# Minibinder designs against the Spo0A C-terminal domain

The target was the Sporulation initiation factor Spo0A C-terminal domain-containing protein from Eubacteriales.

Target sequence: MRKIKFEEMMRAIGQREGISASEVEREIQLAIDLGFNNRDEKVKAEWAKIPFKGERPTPQEVIEYMCKKLR

Starting binder: MAYLIFEELMKLVREIKEVLEKDPDKVDDFAESFRRDGLRELKRKLEELGEEGGEDSEEEARRIERIFRIMMRLIIILAREEVEERRAQ

Modelled complex:
């Protein structure tokens, strides 16, 4: 269910930006990596709050975190 | 340059959360204003940096701006979904 909503968001953003849903997902991952691997300790500390499995947060995990922050 | 994106995105999250708590019916108006003003401010800051760095800095600035637009759209979509969920309750 969350995956289906995730794909809809990627397509909606891509439609506005003139790129594919896959490209949107890739760009979101790039933004995550810039924050997660940032040299600034304040930036790293904020991104470290995001729960994730594996070695780095994924776009789906970041979206879930942001949903919780907005509730 | 990436630091500039993070600061503006965290500002958006904090401010839109305040709107959600005080007056959720105003989320769309706030989001439109923030998207316009935030993009303008980011472009201004990137132009200042680009004047110092030349063509490679200009290409990087365009890449950073695109990422910022994508992340803003994502956050705004999530805020709209929260408004709809609250209305359904």
């Amino acid at each position: 269910m969350r995956k289906i909503k995730f794909e809809e968001m990627m397509r909606a953003i891509g439609q506005r930006e003139g790129i594919s849903a896959s490209e949107v997902e890739r760009e979101i991952q790039l933004a995550i990596d810039l924050g997660f691997n940032n040299r600034d300790e304040k930036v790293k500390a904020e991104w470290a709050k995001i729960p994730f499995k594996g070695e780095r947060p994924t776009p789906q995990e970041v979206i879930e975190y942001m949903c919780k922050k907005l509730r | 340059m990436a630091y500039l994106i993070f600061e503006e995105l965290m500002k958006l999250v904090r401010e839109i959360k305040e709107v959600l708590e005080k007056d959720p019916d105003k989320v769309d108006d706030f989001a439109e204003s923030f998207r316009r003003d935030g993009l303008r401010e980011l472009k201004r800051k990137l132009e200042e940096l680009g004047e110092e760095g030349g063509e490679d800095s200009e290409e990087e600035a365009r890449r950073i701006e695109r990422i910022f637009r994508i992340m803003m759209r994502l956050i705004i979509i999530l805020a709209r979904e929260e408004v709809e969920e609250r209305r359904a309750q």

All structures and binding changes here were predicted by computation, and none was measured.

## The start of binder helix 1

Carrying Y3D, F6M and M10F, the binder was predicted to bind far better than the starting design, and became the running best. M10 had only grazed target E46, whereas F10 lay among target E46, W47, I50, V62 and Y65, plausibly filling a largely hydrophobic hollow. M6 kept F6's contact with target W47 and traded V43 and E46 for A31. Y3 had rested on target D40 and V43; D3 met L34 and hydrogen-bonded to N38. No replacement could be credited alone.

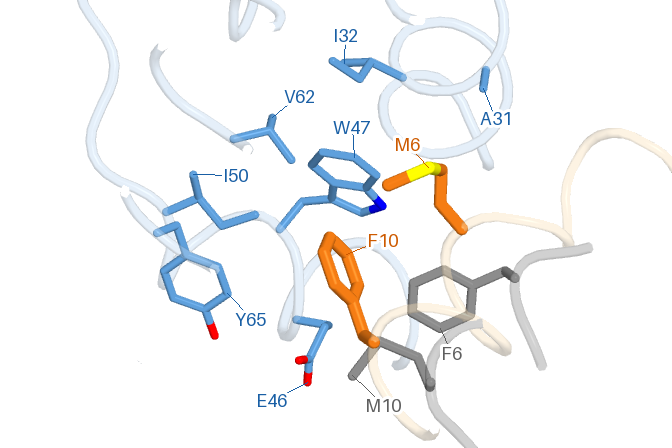
F6M and M10F near target A31, W47, I50 and Y65, with old side chains gray, new ones orange and target residues blue. Throughout, dashed lines are the polar contacts of just the one model drawn; some don't hold up in repeat predictions, and the text doesn't count them.

## Helix 3 and the target's charges

Once I67R and E85R were made, the binder was expected to grip the target more tightly, and both were carried forward. I67 had touched target L30. R67 kept that contact, reached A31 and formed a salt bridge with E27, suiting a spot where nonpolar surface borders an acid. R85 sat near the like-charged target R71, so position 67 seemed the likelier contributor.

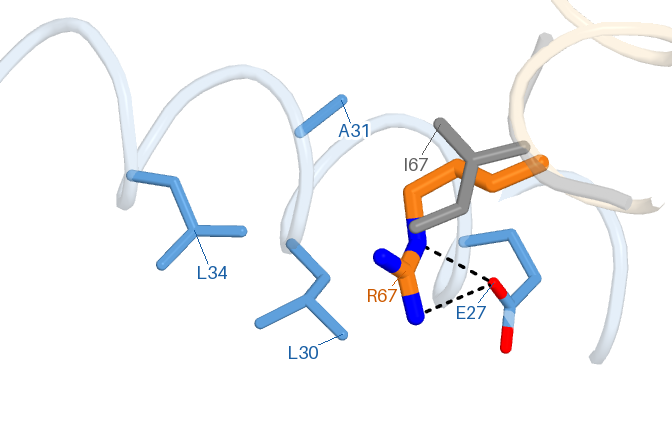
I67R beside target E27, L30, A31 and L34.

## Along helix 1

I called L9I with K17D neutral for predicted binding, and kept neither. I9 retained little of L9's contact with target M66. K17 had leaned on target L70 and hydrogen-bonded to the R71 backbone, while D17 only brushed K69 and L70. Those contacts were apparently dispensable, or offset by small gains along binder helix 3.

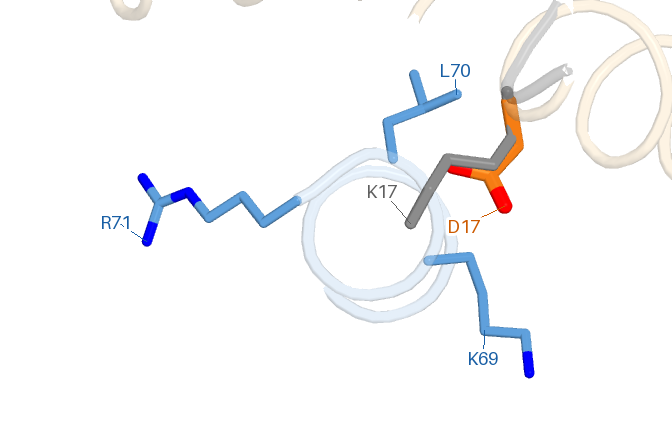
K17D beside target K69, L70 and R71.

With M6A and R66H applied, modelled binding was reduced, and the running best stood. M6 had nestled against target A31, I32 and W47, but alanine only skimmed its surroundings, probably leaving hydrophobic space unfilled. H66 turned R66's faint contacts into a hydrogen bond with target E17 and packing against I19, so position 6 was the more likely cause.

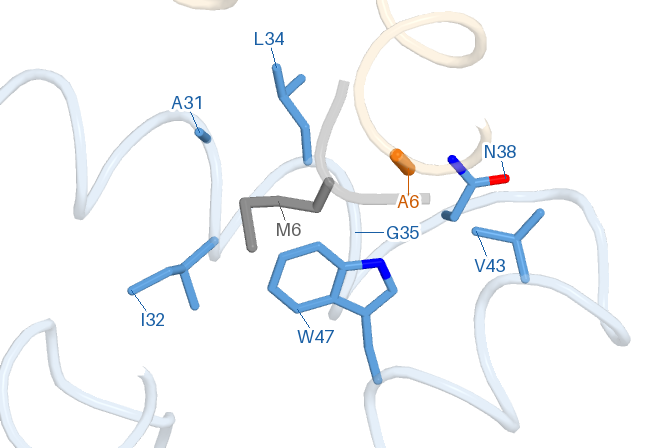
M6A among target A31, I32, V43 and W47.

Carrying I16A and K22A, the binder was predicted to bind worse than the running best, so both were dropped. I16 had covered target L70, which alanine hardly reached. Position 22 stayed clear of the target either way, pointing to lost hydrophobic cover at 16.

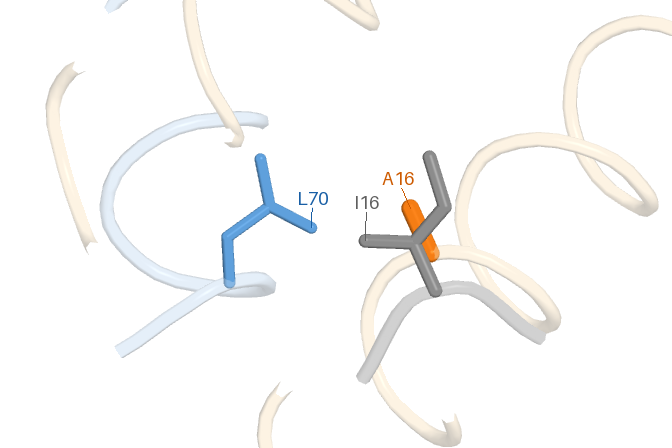
I16A beside target L70.

## The hydrophobic face of helix 3

Once I16V, I70R and I77S were made, the computed grip was far looser, and the design was discarded. No reliable bound arrangement emerged, so the new contacts were unknown. Previously, I16 had touched target L70, I70 had met target I13, E27 and I28, and I77 had met target M9 and I13. Putting charged and polar groups against that mostly greasy surface was a plausible cause.

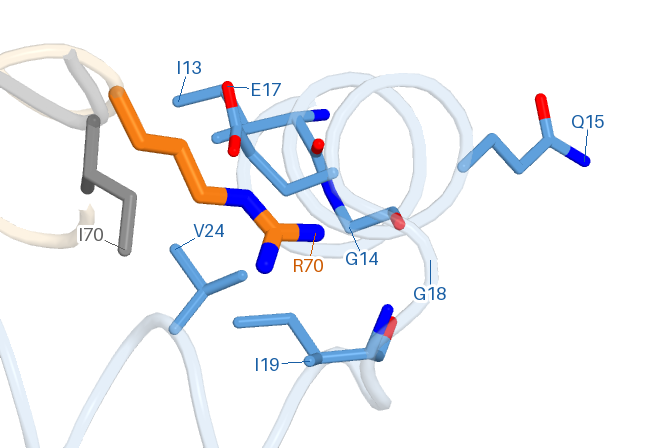
I70R, with the variant laid onto the earlier design's pose, near target I13, E17, I19 and V24.

I called I70V with I75V a winner for predicted binding, and this design became the running best. V70 held on to target I13 and I28 while giving up I70's contact with E27. V75 touched target M66, which I75 had not done consistently. Binder M71 also gained target A31, and D3 lost its hydrogen bond to target N38. The smaller, still nonpolar side chains may have let helix 3 settle more snugly.

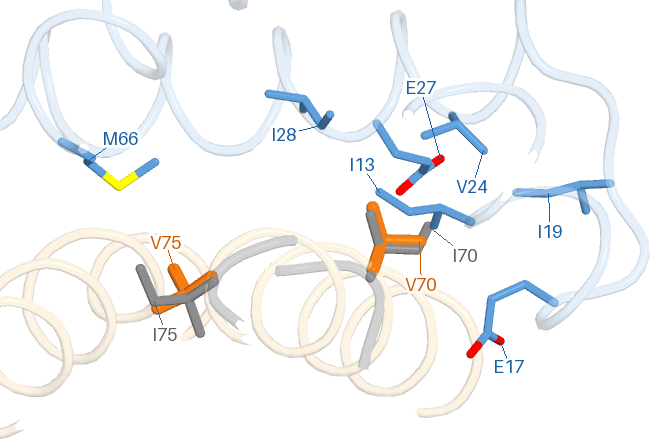
I70V and I75V with target I13, E27, I28 and M66.

## The rim and outer surface

With A2G and E47R applied, predicted binding was maintained, and neither was adopted. Alanine and glycine alike only grazed target L34, and binder position 47 lay on helix 2, off the interface.

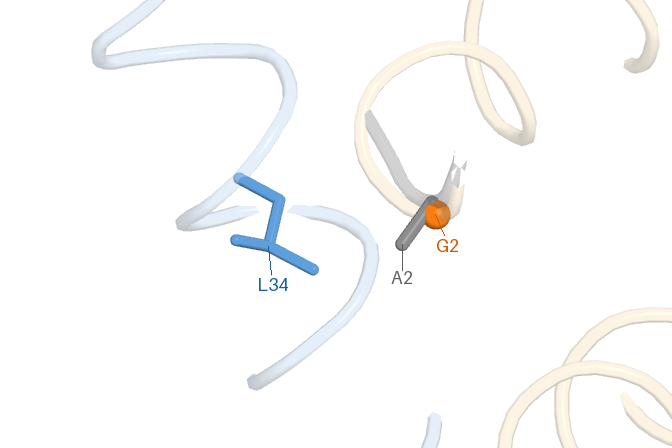
A2G beside target L34.

Carrying D25R and D37R, the binder was expected to bind like the running best, which remained in place. Neither helix 2 position engaged the target before or after, so the charge reversals presumably had no partner to attract or repel.

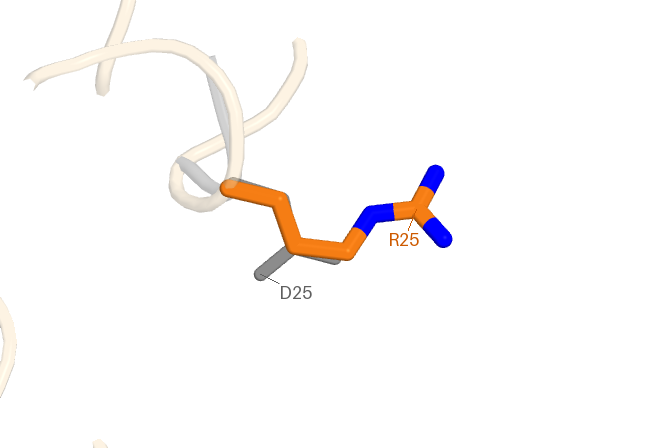
D25R, with no target residue close enough to be drawn.

Once E15R, E21D and I76K were made, the modelled grip was about as tight as before, and none was kept. These positions had no lasting hold on the target with either side chain. Elsewhere, binder F10 gained target V62 and binder V75 lost target M66, with no evident net effect.

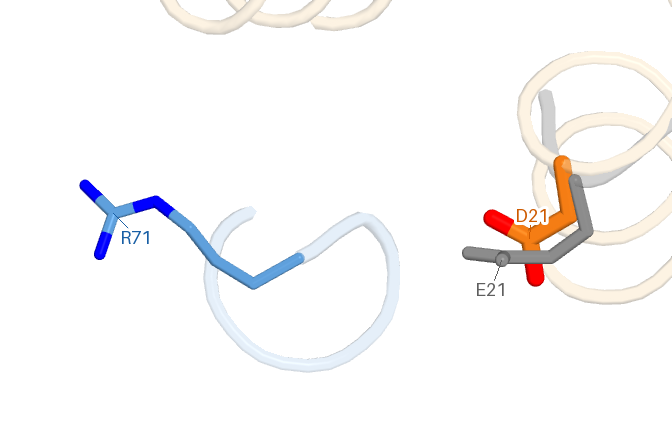
E21D near target R71.

## Around target M66 and L70

I called L4V with A79L a loser for predicted binding, and left both behind. Position 4 stayed off the target, and L79 brushed target L70 as lightly as A79 had. Their own contacts did not explain the result, although binder L9 and V75 slipped off target M66, and binder L20 off target L70.

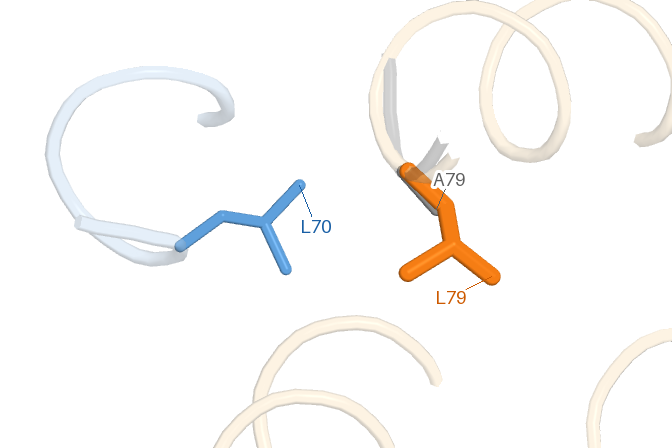
A79L beside target L70.

With K17V and L78I applied, computed binding was greatly reduced, and both were rejected. V17 lost the lysine's contacts with target L70 and R71. L78 had sat among target M9, I63, M66 and C67, but I78 reached only I63 and M66. Binder M6 also left target A31 and I32, suggesting a wider shift. Since K17D had been tolerated, I suspected that isoleucine, which branches nearer the backbone, fitted leucine's pocket poorly.

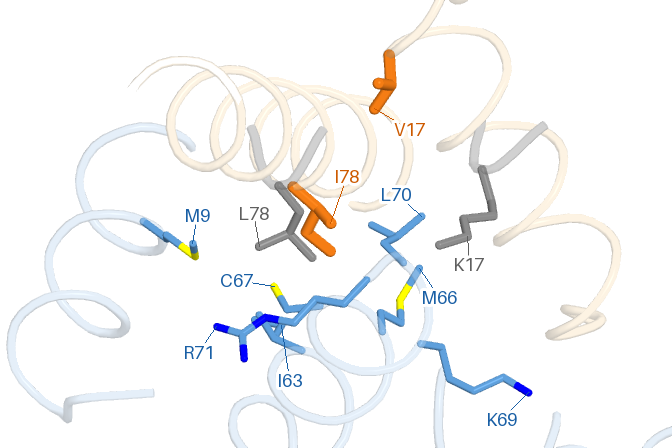
L78I and K17V with target M9, I63, M66, C67, L70 and R71.

Carrying I76K and R87L, the binder was predicted to bind much like the running best, which was retained. Neither position engaged the target in either form. A salt bridge appeared between binder R63 and target E27, without a clear benefit.

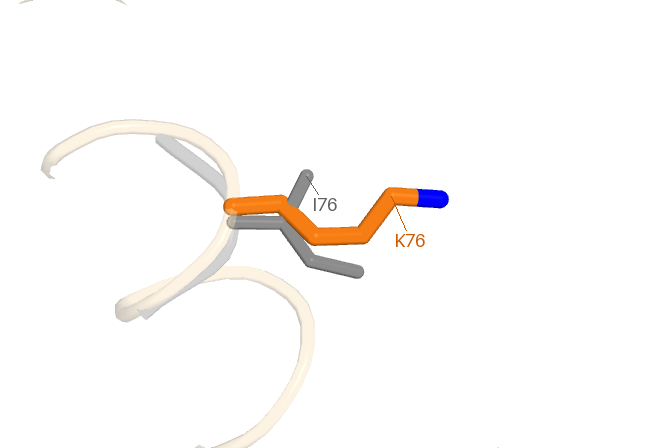
I76K, with no target residue near enough to be drawn.

Once G50V and A79L were made, the expected grip was about unchanged, and neither was carried forward. Position 50 remained off the interface. L79 now pressed against target L70, but binder I16 lost that same residue, perhaps an even exchange. A79L was therefore not consistently harmful, and the earlier decline may have involved L4V.

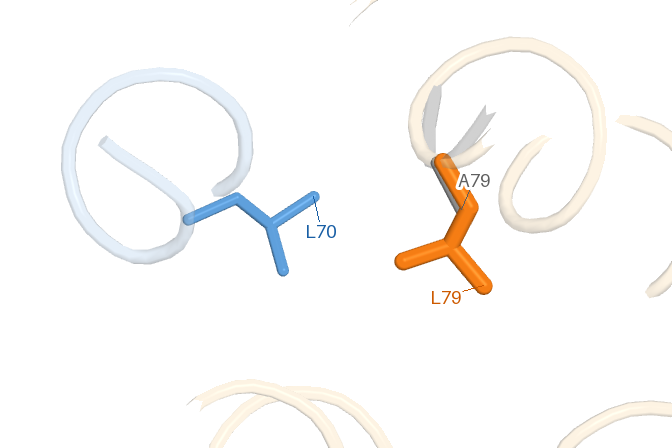
A79L next to target L70.

I called D3H with L78V and E82D a heavy loser for predicted binding, and the running best stood. H3 lost D3's contact with target L34. Of L78's pocket, V78 touched only target M66. D82 still met target L70 but lost E82's salt bridge to R71, probably for lack of reach. The causes could not be separated, though the result echoed the design containing L78I.

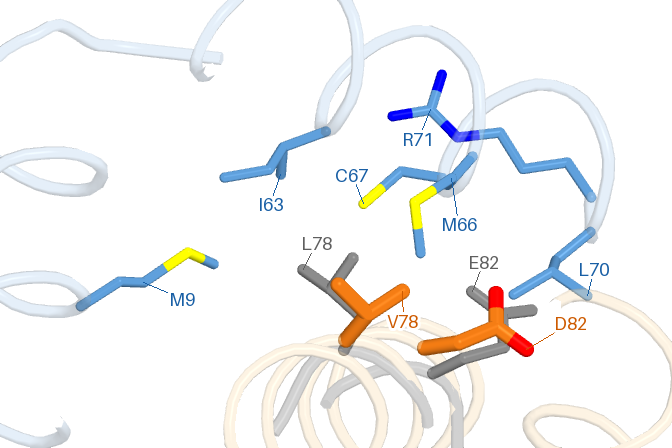
L78V and E82D with target M9, I63, M66, C67, L70 and R71.

With D3Q, K17W and E82S applied, modelled binding was sharply reduced, and none was kept. Q3 had only a glancing contact with target L34. W17 lay against target M66 and L70 but lost the lysine's hydrogen bond to R71. S82 hydrogen-bonded to the target L70 backbone, giving up the salt bridge to R71. Binder M6 came away from target A31, I32 and W47, so the bulky tryptophan may have displaced helix 1.

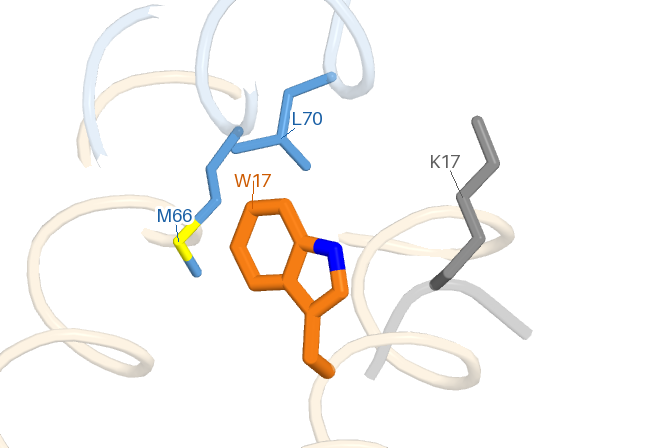
K17W beside target M66 and L70, with the old binder laid onto the new pose.

## What the target favors

The best design carried Y3D, F6M, M10F, I67R, I70V, I75V and E85R. It was predicted to bind far better than the start, with a confidently modelled interface.

Final binder: MADLIMEELFKLVREIKEVLEKDPDKVDDFAESFRRDGLRELKRKLEELGEEGGEDSEEEARRIERRFRVMMRLVIILAREEVERRRAQ

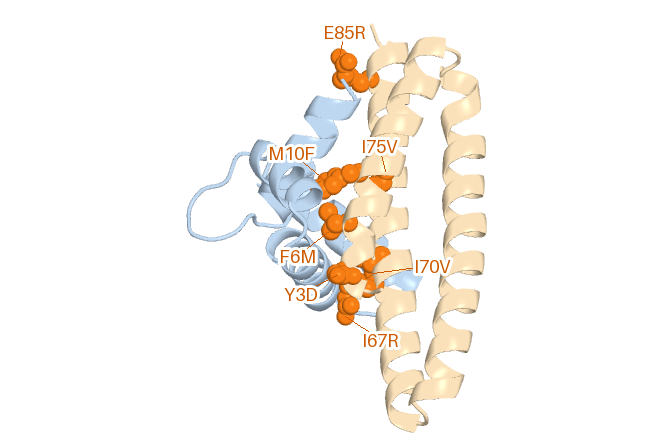
The whole final complex, with the target pale blue, the binder pale orange and side chains that differ from the start as orange spheres.

The predictions favored hydrophobic faces on binder helices 1 and 3, though every inference came from grouped replacements. On helix 1, they favored methionine at 6 and an aromatic ring at 10 around target W47, and isoleucine at 16 over target L70. On helix 3, they favored valine at 70 and 75, and leucine at 78 in the pocket of target M9, I63, M66 and C67. Binder M71, L74 and I77 completed that nonpolar face.

At the edges, the preferred model had long charged side chains: binder R66 and R67 paired with target E27, R69 and R73 with target E17, E81 with target K5, and E82 with target R71.

The predictions argued against alanine at binder positions 6 or 16, polar groups at 70 or 77, isoleucine or valine at 78, a shorter side chain at 82 and, tentatively, tryptophan at 17. Replacements on helix 2 made little predicted difference.